# Substitutions at the interface of a minibinder

The target is a bacteriophage tail tape measure C-terminal domain-containing protein.

Target sequence: MQIDLSQLIADMKAAASQALGNDVSVLRGFSERQLQAIAQQADFVASGILSGQISAETRDFFLDSLEDMTLNFVRTLRGLLMVTIEKVWNAMVGVIWQAISKVTQLVLPLPSLG

Starting binder: MTKKEKIAFLAKFLEAYKNFPPEEIEKNVKTIVKLFEDPKFSEEQVKIAVRRLLGFDDEKMIDRIFKFLKDIKNSDDDN

Here is the predicted structure of the unmutated complex.
């Protein structure tokens, strides 16, 4: 069982665009490569949980890494106010956590900014 | 999972996350694990190595990767 990377990338773009109120892919600083990296790392985390390489005690590091990667993606977008950065980040992390939770059958607490 | 497999897993994760060359990151992870297993090095000294060899500045992230390093230390050896 594995995260559908193409679907996760599409879902992250959709969530970011909805939070932004505009197509995120037209903003300066948008990086498809960064989204691909985030999706691959989310799948890596889910796989590590399923295989037992990541336990409940150790997964905070890996989840925090996804939060950081997502924040870097959002902060690279040009022209966003801080409150918009928080909305976009929250929306994207929600999609990522849902994808991991679906595959691992865990209930992961959603983080938020604000 | 064996110690060797967990080291490889962490190195592969860090390679993409921190954009390190593959050979450099695995070497650095192995070095840190050896320091952590050596009783003459304090936890603070191992955290300094984590900061310098893996490029972490955030104390929260250092503390959390330390949980995974402890899991590696407590894992069964290669068999």
């Amino acid at each position: 069982m594995q995260i559908d990377l193409s679907q996760l990338i599409a879902d992250m773009k959709a969530a970011a665009s909805q939070a932004l109120g505009n197509d995120v892919s037209v903003l300066r600083g948008f990086s498809e490569r960064q989204l691909q990296a985030i999706a691959q790392q989310a799948d890596f985390v889910a796989s590590g949980i399923l295989s037992g390489q990541i336990s409940a005690e150790t997964r905070d590091f890996f989840l925090d890494s996804l939060e950081d990667m997502t924040l870097n993606f959002v902060r690279t977008l040009r022209g966003l106010l801080m409150v918009t950065i928080e909305k976009v980040w929250n929306a994207m992390v929600g999609v990522i956590w849902q994808a991991i939770s679906k595959v691992t059958q865990l209930v992961l607490p959603l983080p938020s900014l604000g | 999972m064996t110690k060797k497999e967990k080291i490889a897993f962490l190195a592969k994760f860090l390679e993409a996350y921190k954009n390190f060359p593959p050979e450099e990151i695995e070497k650095n992870v192995k070095t840190i694990v050896k320091l952590f297993e050596d009783p003459k090095f304090s936890e603070e000294q191992v955290k300094i190595a984590v900061r310098r060899l893996l490029g972490f500045d955030d104390e929260k992230m250092i503390d959390r990767i330390f949980k995974f390093l402890k899991d590696i230390k407590n894992s069964d050896d290669d068999n």

All structures and effects on binding are computational predictions, not measurements.

## The first helix

Trial 1 makes F13Y. Binder Phe13 lies against target Gln41, Phe44, Val45, Phe61, Phe62 and Ser65, and its backbone hydrogen-bonds to Gln41. Once F13Y is made, the predicted interaction is undermined, and the starting design remains the incumbent. The variant has no reliable placement; this largely nonpolar patch may tolerate a hydroxyl poorly.

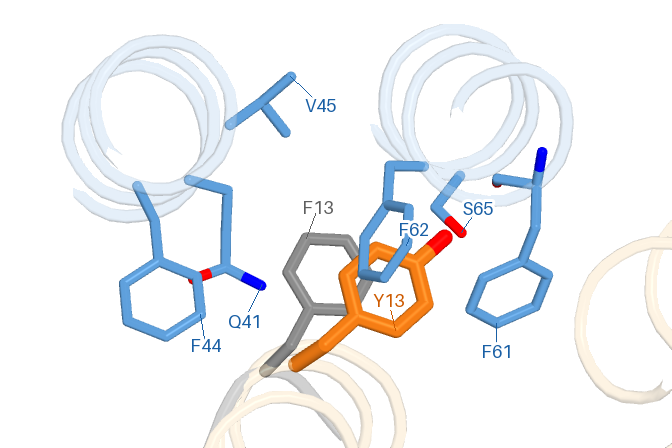
F13Y is overlaid on the earlier pose near target Phe44 and Phe62, with the old side chain gray, the new one orange and target residues blue. Only one of the repeated predictions is pictured each time, with dashes for its possible hydrogen bonds; the text follows the consensus of the predictions, so the two can differ.

Trial 2, F13L, puts leucine into the same patch. It weakens predicted binding. The binder's position is again uncertain, and leucine probably cannot cover the surface that the ring does.

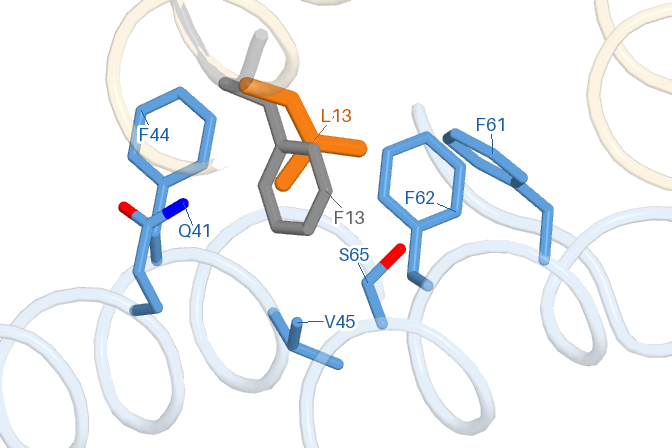
F13L is overlaid on the earlier pose beside target Phe44, Phe61 and Phe62.

Trial 3, A16G, removes a binder methyl group where alanine grazes target Gln41. In the screen, it is predicted to strengthen binding and is carried forward. Gly16 only brushes target Gln41 and Met69, so contacts do not explain the gain.

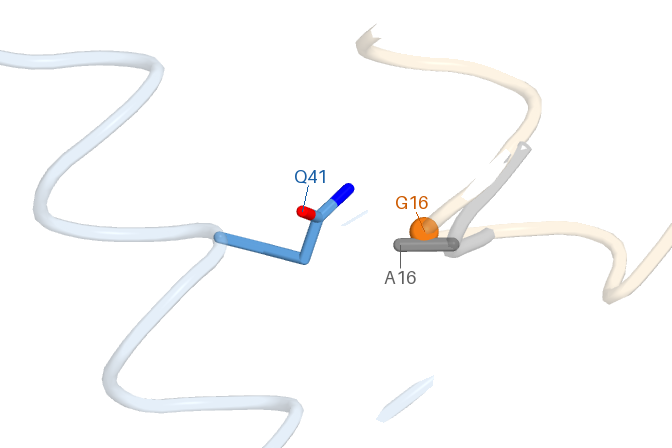
A16G is shown beside target Gln41.

## The faces opposite target Phe61 and Phe62

Trial 4, L10F/M61E, changes binder Leu10, which touches target Phe62, and binder Met61, which meets target Phe61, Asp64 and Ser65. With both made, the modelled interaction is severely undermined. No dependable arrangement emerges. Glutamate may repel target Asp64, or the added ring may crowd the interface.

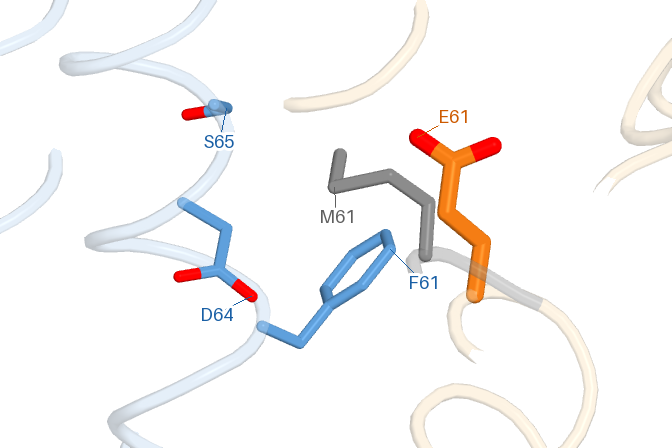
M61E is shown with target Phe61, Asp64 and Ser65.

Trial 5, F13Y/K60L, revisits the aromatic patch and replaces binder Lys60, which scarcely reaches target Asp64. The pair greatly weakens predicted binding. The complex is uncertain; tyrosine is unfavorable alone, so it probably contributes.

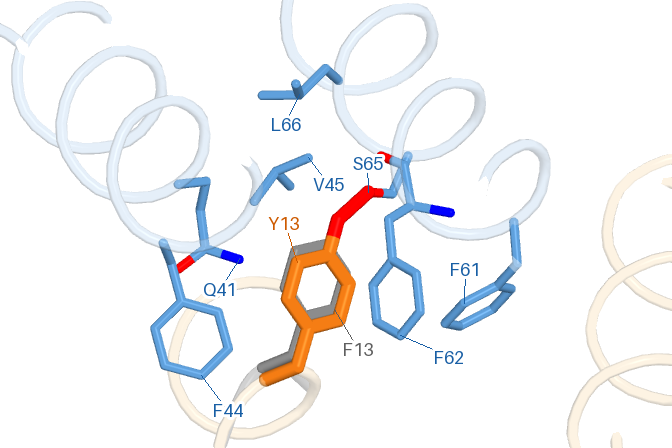
F13Y is shown among target Phe44, Phe61, Phe62 and Leu66.

Trial 6 makes F9D/R64L. Binder Phe9 contacts target Phe44, Gly48, Gln53, Ile54 and Phe62, while binder Arg64 touches target Asp60 and Phe61 and forms a salt bridge with Asp64. The screen predicts much weaker binding. No trustworthy pose results, plausibly because a charge enters a nonpolar site as a salt bridge disappears.

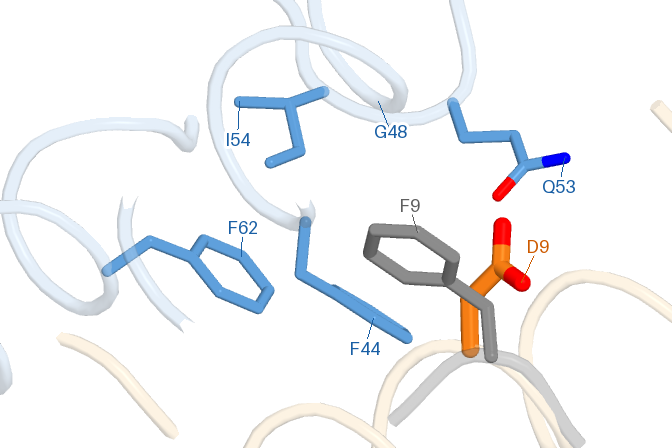
F9D is overlaid on the earlier pose near target Phe44, Ile54 and Phe62.

Trial 7, K60E/M61L, alters binder Lys60 and Met61, both neighbors of target Asp64. Once they are replaced, the predicted interaction is undermined. The binder cannot be placed reliably, so charge repulsion and a poorer fit of branched leucine remain conjectures.

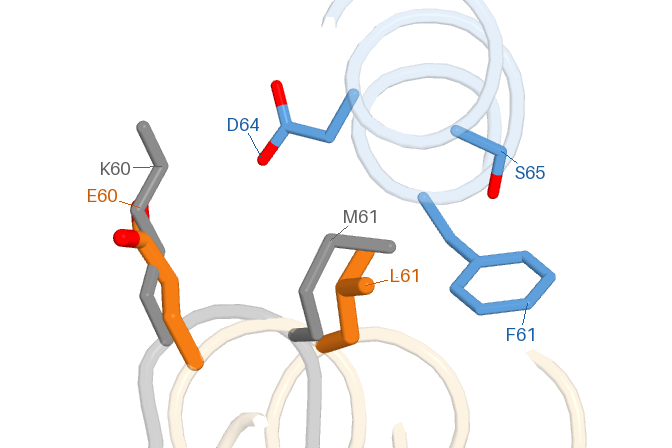
K60E/M61L is shown with target Phe61, Asp64 and Ser65.

Trial 8, F68Y/D71E, changes binder Phe68, which rests on target Thr58 and Phe62, and binder Asp71, which also touches Thr58. The pair greatly improves predicted binding and enters the incumbent. Those contacts persist, while Tyr68 hydrogen-bonds to the backbone of target Gln53 and Glu71 to target Ser55. Binder Arg64 gains a salt bridge to target Asp60, and binder Lys67 a hydrogen bond to the backbone of target Glu57, although binder Leu10 and Leu14 lose their packing. The added polar contacts likely help, but neither substitution is tested alone.

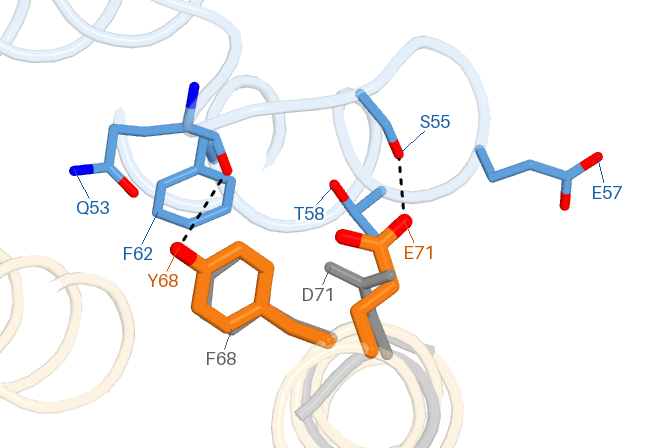
F68Y/D71E is shown with target Gln53, Ser55 and Thr58.

## The aromatic patch and its polar rim

Trial 9, F13M, replaces the binder ring spanning target Gln41, Val45, Ser65 and the phenylalanine cluster. It is computed to weaken binding. Met13 keeps the backbone hydrogen bond but packs only against the phenylalanines. Binder Lys67 and Tyr68 lose their hydrogen bonds, while binder Leu10 reaches target Phe61. A flexible chain seems to fill this site less completely.

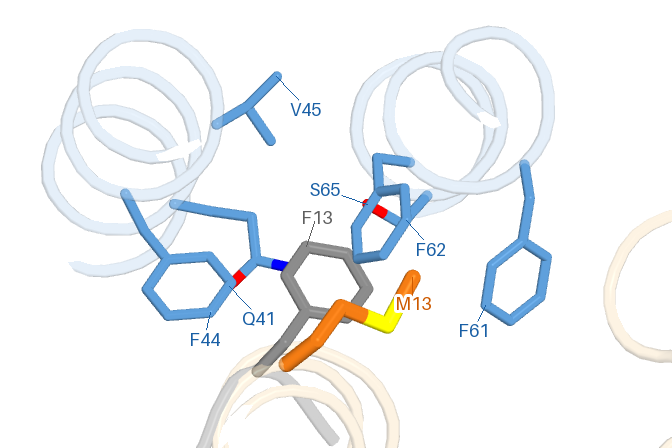
F13M is shown with target Phe44, Val45, Phe61 and Phe62.

Trial 10, A11I/R64K, changes binder Ala11, which has no persistent target contact, and binder Arg64, which bridges to target Asp60 and Asp64. With both made, the predicted interaction is strengthened, and both are kept. Ile11 stays off the interface, Lys64 retains the packing but only the Asp64 bridge, and the backbone of binder Glu5 now bonds to target Gln53. These contacts do not clearly account for the gain.

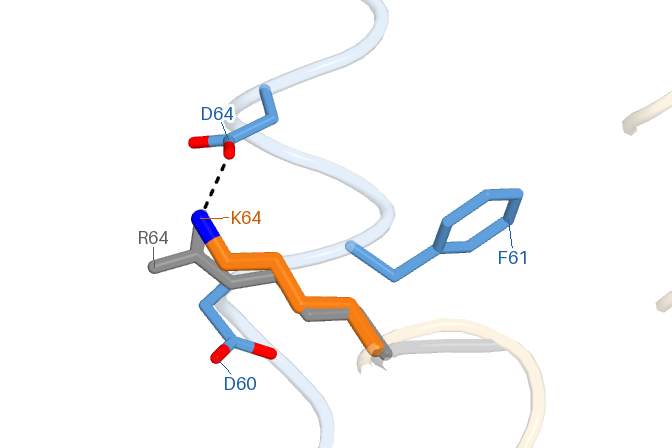
R64K is shown with target Asp60, Phe61 and Asp64.

Trial 11, F13Q/I65W, replaces binder Phe13 in the aromatic patch and binder Ile65, which touches target Phe61. It sharply weakens predicted binding. No credible complex forms; a polar amide may suit the patch poorly, and tryptophan may be too bulky.

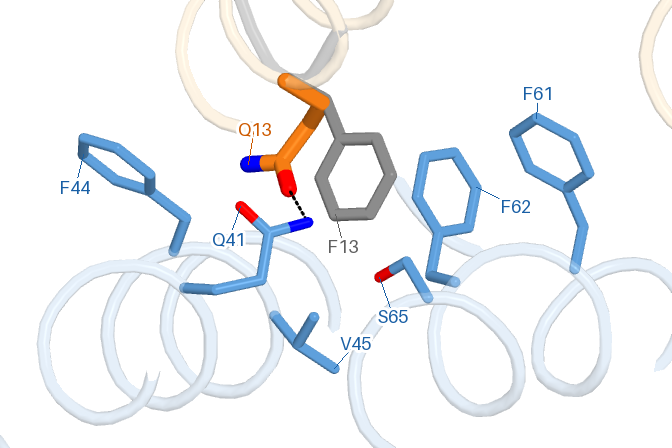
F13Q is shown with target Phe44, Phe61 and Phe62.

Trial 12, Y68W, enlarges binder Tyr68, which meets target Thr58, Phe62 and the Gln53 backbone. The screen predicts far weaker binding. Trp68 keeps the packing but loses the hydrogen bond; those from binder Glu5 and Lys67 also vanish, and binder Phe13 leaves target Val45. The larger ring probably shifts the binder.

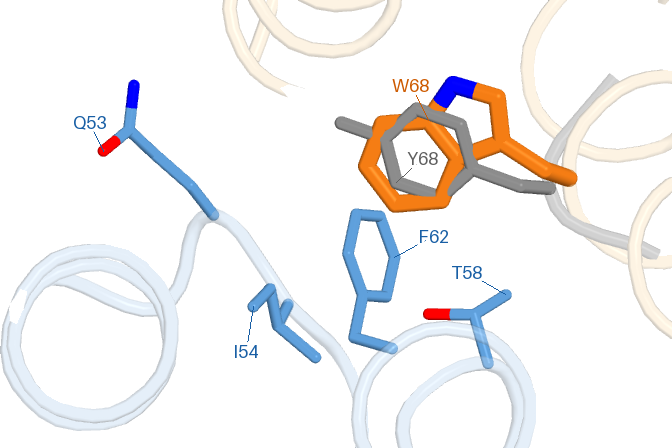
Y68W is shown with target Gln53, Thr58 and Phe62.

Trial 13, F13I, replaces the binder ring lying on target Phe44, Val45, Phe61, Phe62 and Ser65. Once it is made, the modelled interaction is undermined. Ile13 retains the backbone hydrogen bond but packs only against Phe44 and Phe62, suggesting that hydrophobicity without the ring's reach is insufficient.

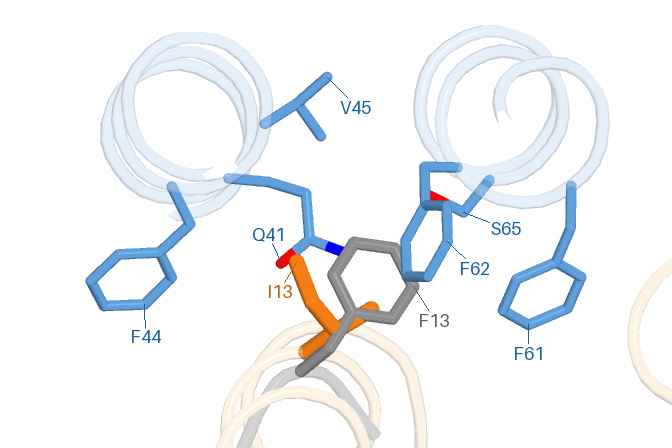
F13I is shown with target Phe44, Phe61 and Phe62.

## The surroundings of target Phe61 and the interface edges

Trial 14, I65F, changes binder Ile65, a contact of target Phe61. It improves predicted binding and joins the incumbent. Phe65 touches the same residue, while binder Glu5 and Tyr68 lose their bonds to target Gln53 and binder Phe13 loses target Val45. Better ring-against-ring packing may outweigh these losses.

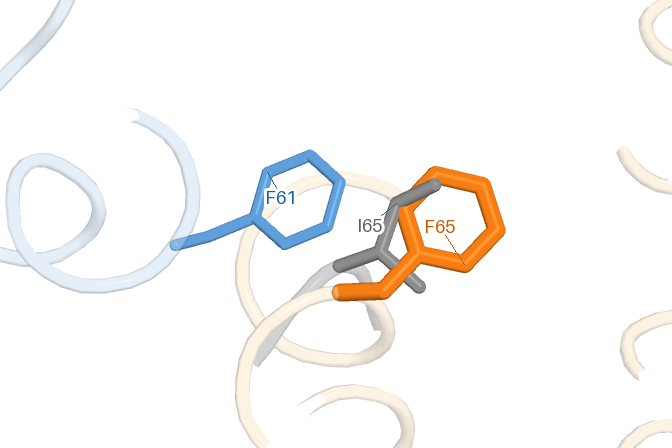
I65F is shown beside target Phe61.

Trial 15, F56L/Y68F, alters binder Phe56, a loop residue touching target Phe61, and binder Tyr68, on target Thr58 and Phe62. The screen predicts roughly unchanged binding, so the incumbent stays. Both replacements preserve the packing, although binder Lys67 loses its polar contacts. The tyrosine hydroxyl appears dispensable in this background.

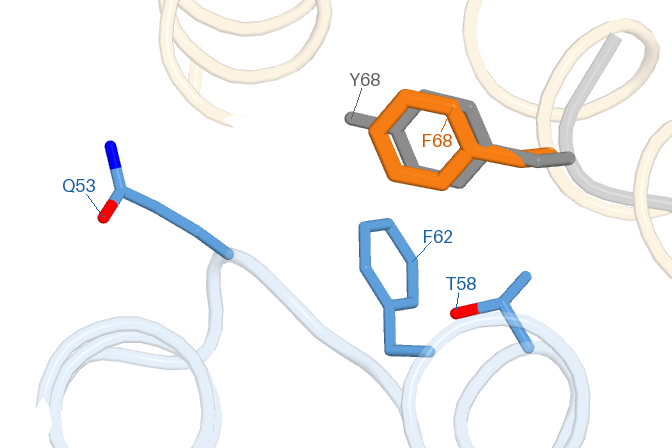
Y68F is shown with target Gln53, Thr58 and Phe62.

Trial 16, G16T, adds a side chain where binder Gly16 skims target Gln41 and Met69. With it in place, the predicted interaction is undermined. Thr16 now presses against Gln41. Since glycine outperforms both alanine and threonine, a close approach may matter more here than added contact.

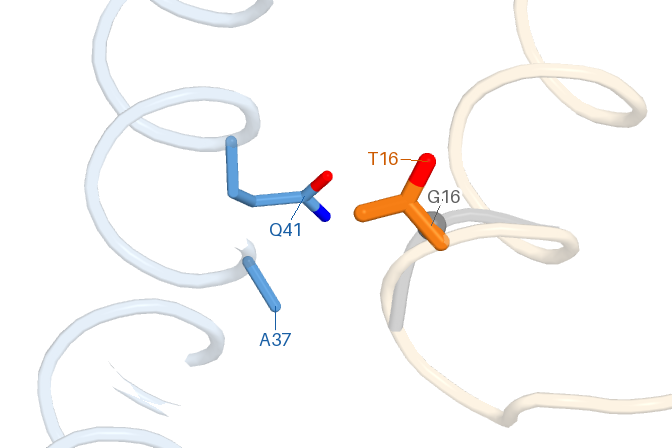
G16T is shown with target Ala37 and Gln41.

Trial 17, K64N/F65Y, changes binder Lys64, salt-bridged to target Asp64, and binder Phe65, against target Phe61. The pair weakens predicted binding. Asn64 offers a hydrogen bond in place of the bridge, and Tyr65 still touches Phe61. Binder Met61 loses target Phe61 and Ser65, binder Lys67 loses its hydrogen bond, and binder Leu10 gains Phe61. The missing charge or the added hydroxyl could be responsible.

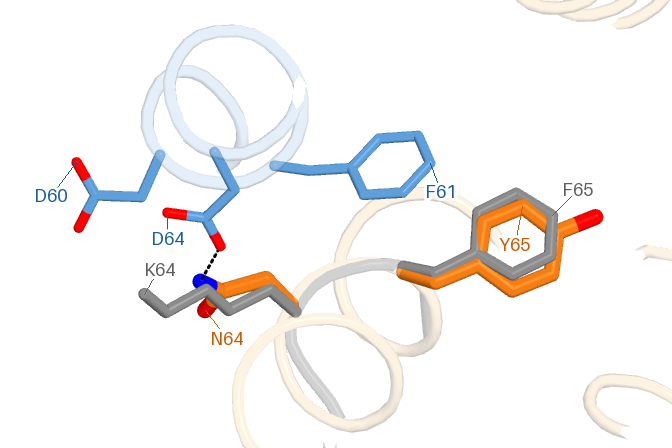
K64N/F65Y is shown with target Asp60, Phe61 and Asp64.

Trial 18, M1S/M61I, replaces binder Met1, on target Gln53, and binder Met61, on target Phe61, Asp64 and Ser65. Binding is computed to stay about the same, and neither is adopted. Ser1 hydrogen-bonds to Gln53 while Ile61 retains only Phe61, so a gain may offset a loss.

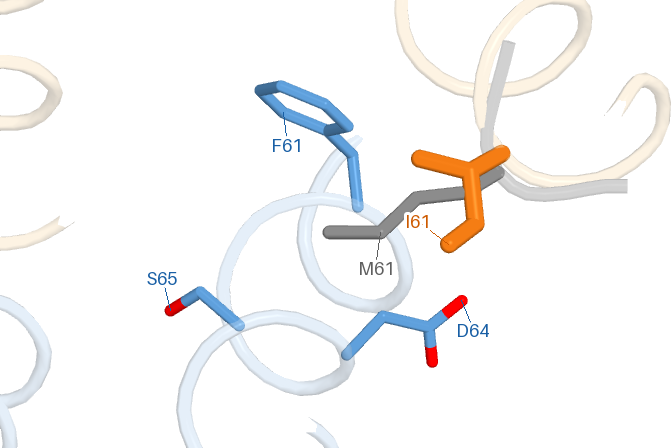
M61I is shown with target Phe61, Asp64 and Ser65.

Trial 19, F9L/M61W, shrinks binder Phe9, which reaches from target Phe44 to Ile54, and enlarges binder Met61 beside target Phe61. Once both are made, the predicted interaction is severely undermined. Leu9 loses target Gly48 and Ile54, and Trp61 touches only Phe61. Binder Leu10 and Tyr68 replace Phe56 against that ring, and binder Lys67 loses its polar contacts. An underfilled site, crowding or both may be to blame.

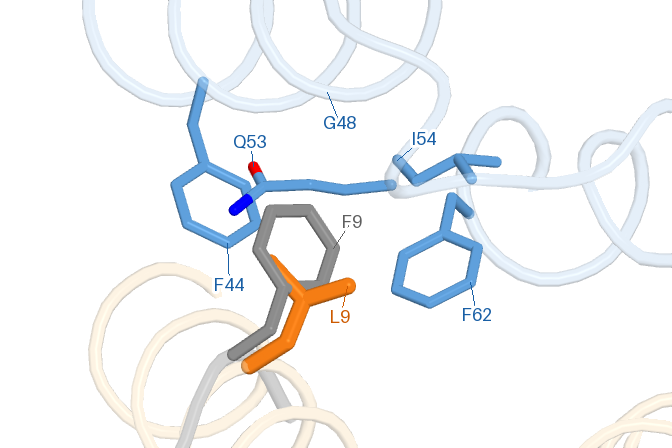
F9L is shown with target Phe44, Gly48, Ile54 and Phe62.

## The interface as a whole

The best design arises in trial 14 and carries A11I/A16G/R64K/I65F/F68Y/D71E. It is predicted to bind far better than the starting binder.

Final sequence: MTKKEKIAFLIKFLEGYKNFPPEEIEKNVKTIVKLFEDPKFSEEQVKIAVRRLLGFDDEKMIDKFFKYLKEIKNSDDDN

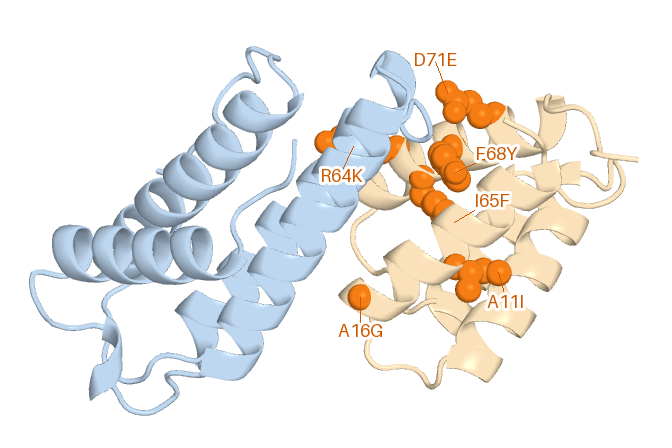
The final complex shows the target in pale blue, the binder in pale orange and the substituted side chains as orange spheres.

The predictions favor a binder that covers target Phe44, Phe61 and Phe62 with aromatic rings of suitable size. Binder Phe13 surpasses every replacement tried, and phenylalanine improves on isoleucine at 65. Phe9 also appears important, though it is changed only in pairs. Position 68 accommodates tyrosine or, apparently, phenylalanine, and position 16 does best as glycine.

At the rim, the predictions favor a positive residue at binder position 64, facing target Asp64, and Glu71 within reach of target Ser55, although both inferences rest on paired substitutions. Binder Tyr17 and Lys67 contact target Asp68 and Asp60, respectively, but remain untested. The predictions argue against polar or smaller residues at binder position 13, threonine at 16 and tryptophan at 68, and, less certainly, against acids at 9, 60 or 61 and tryptophan at 61 or 65.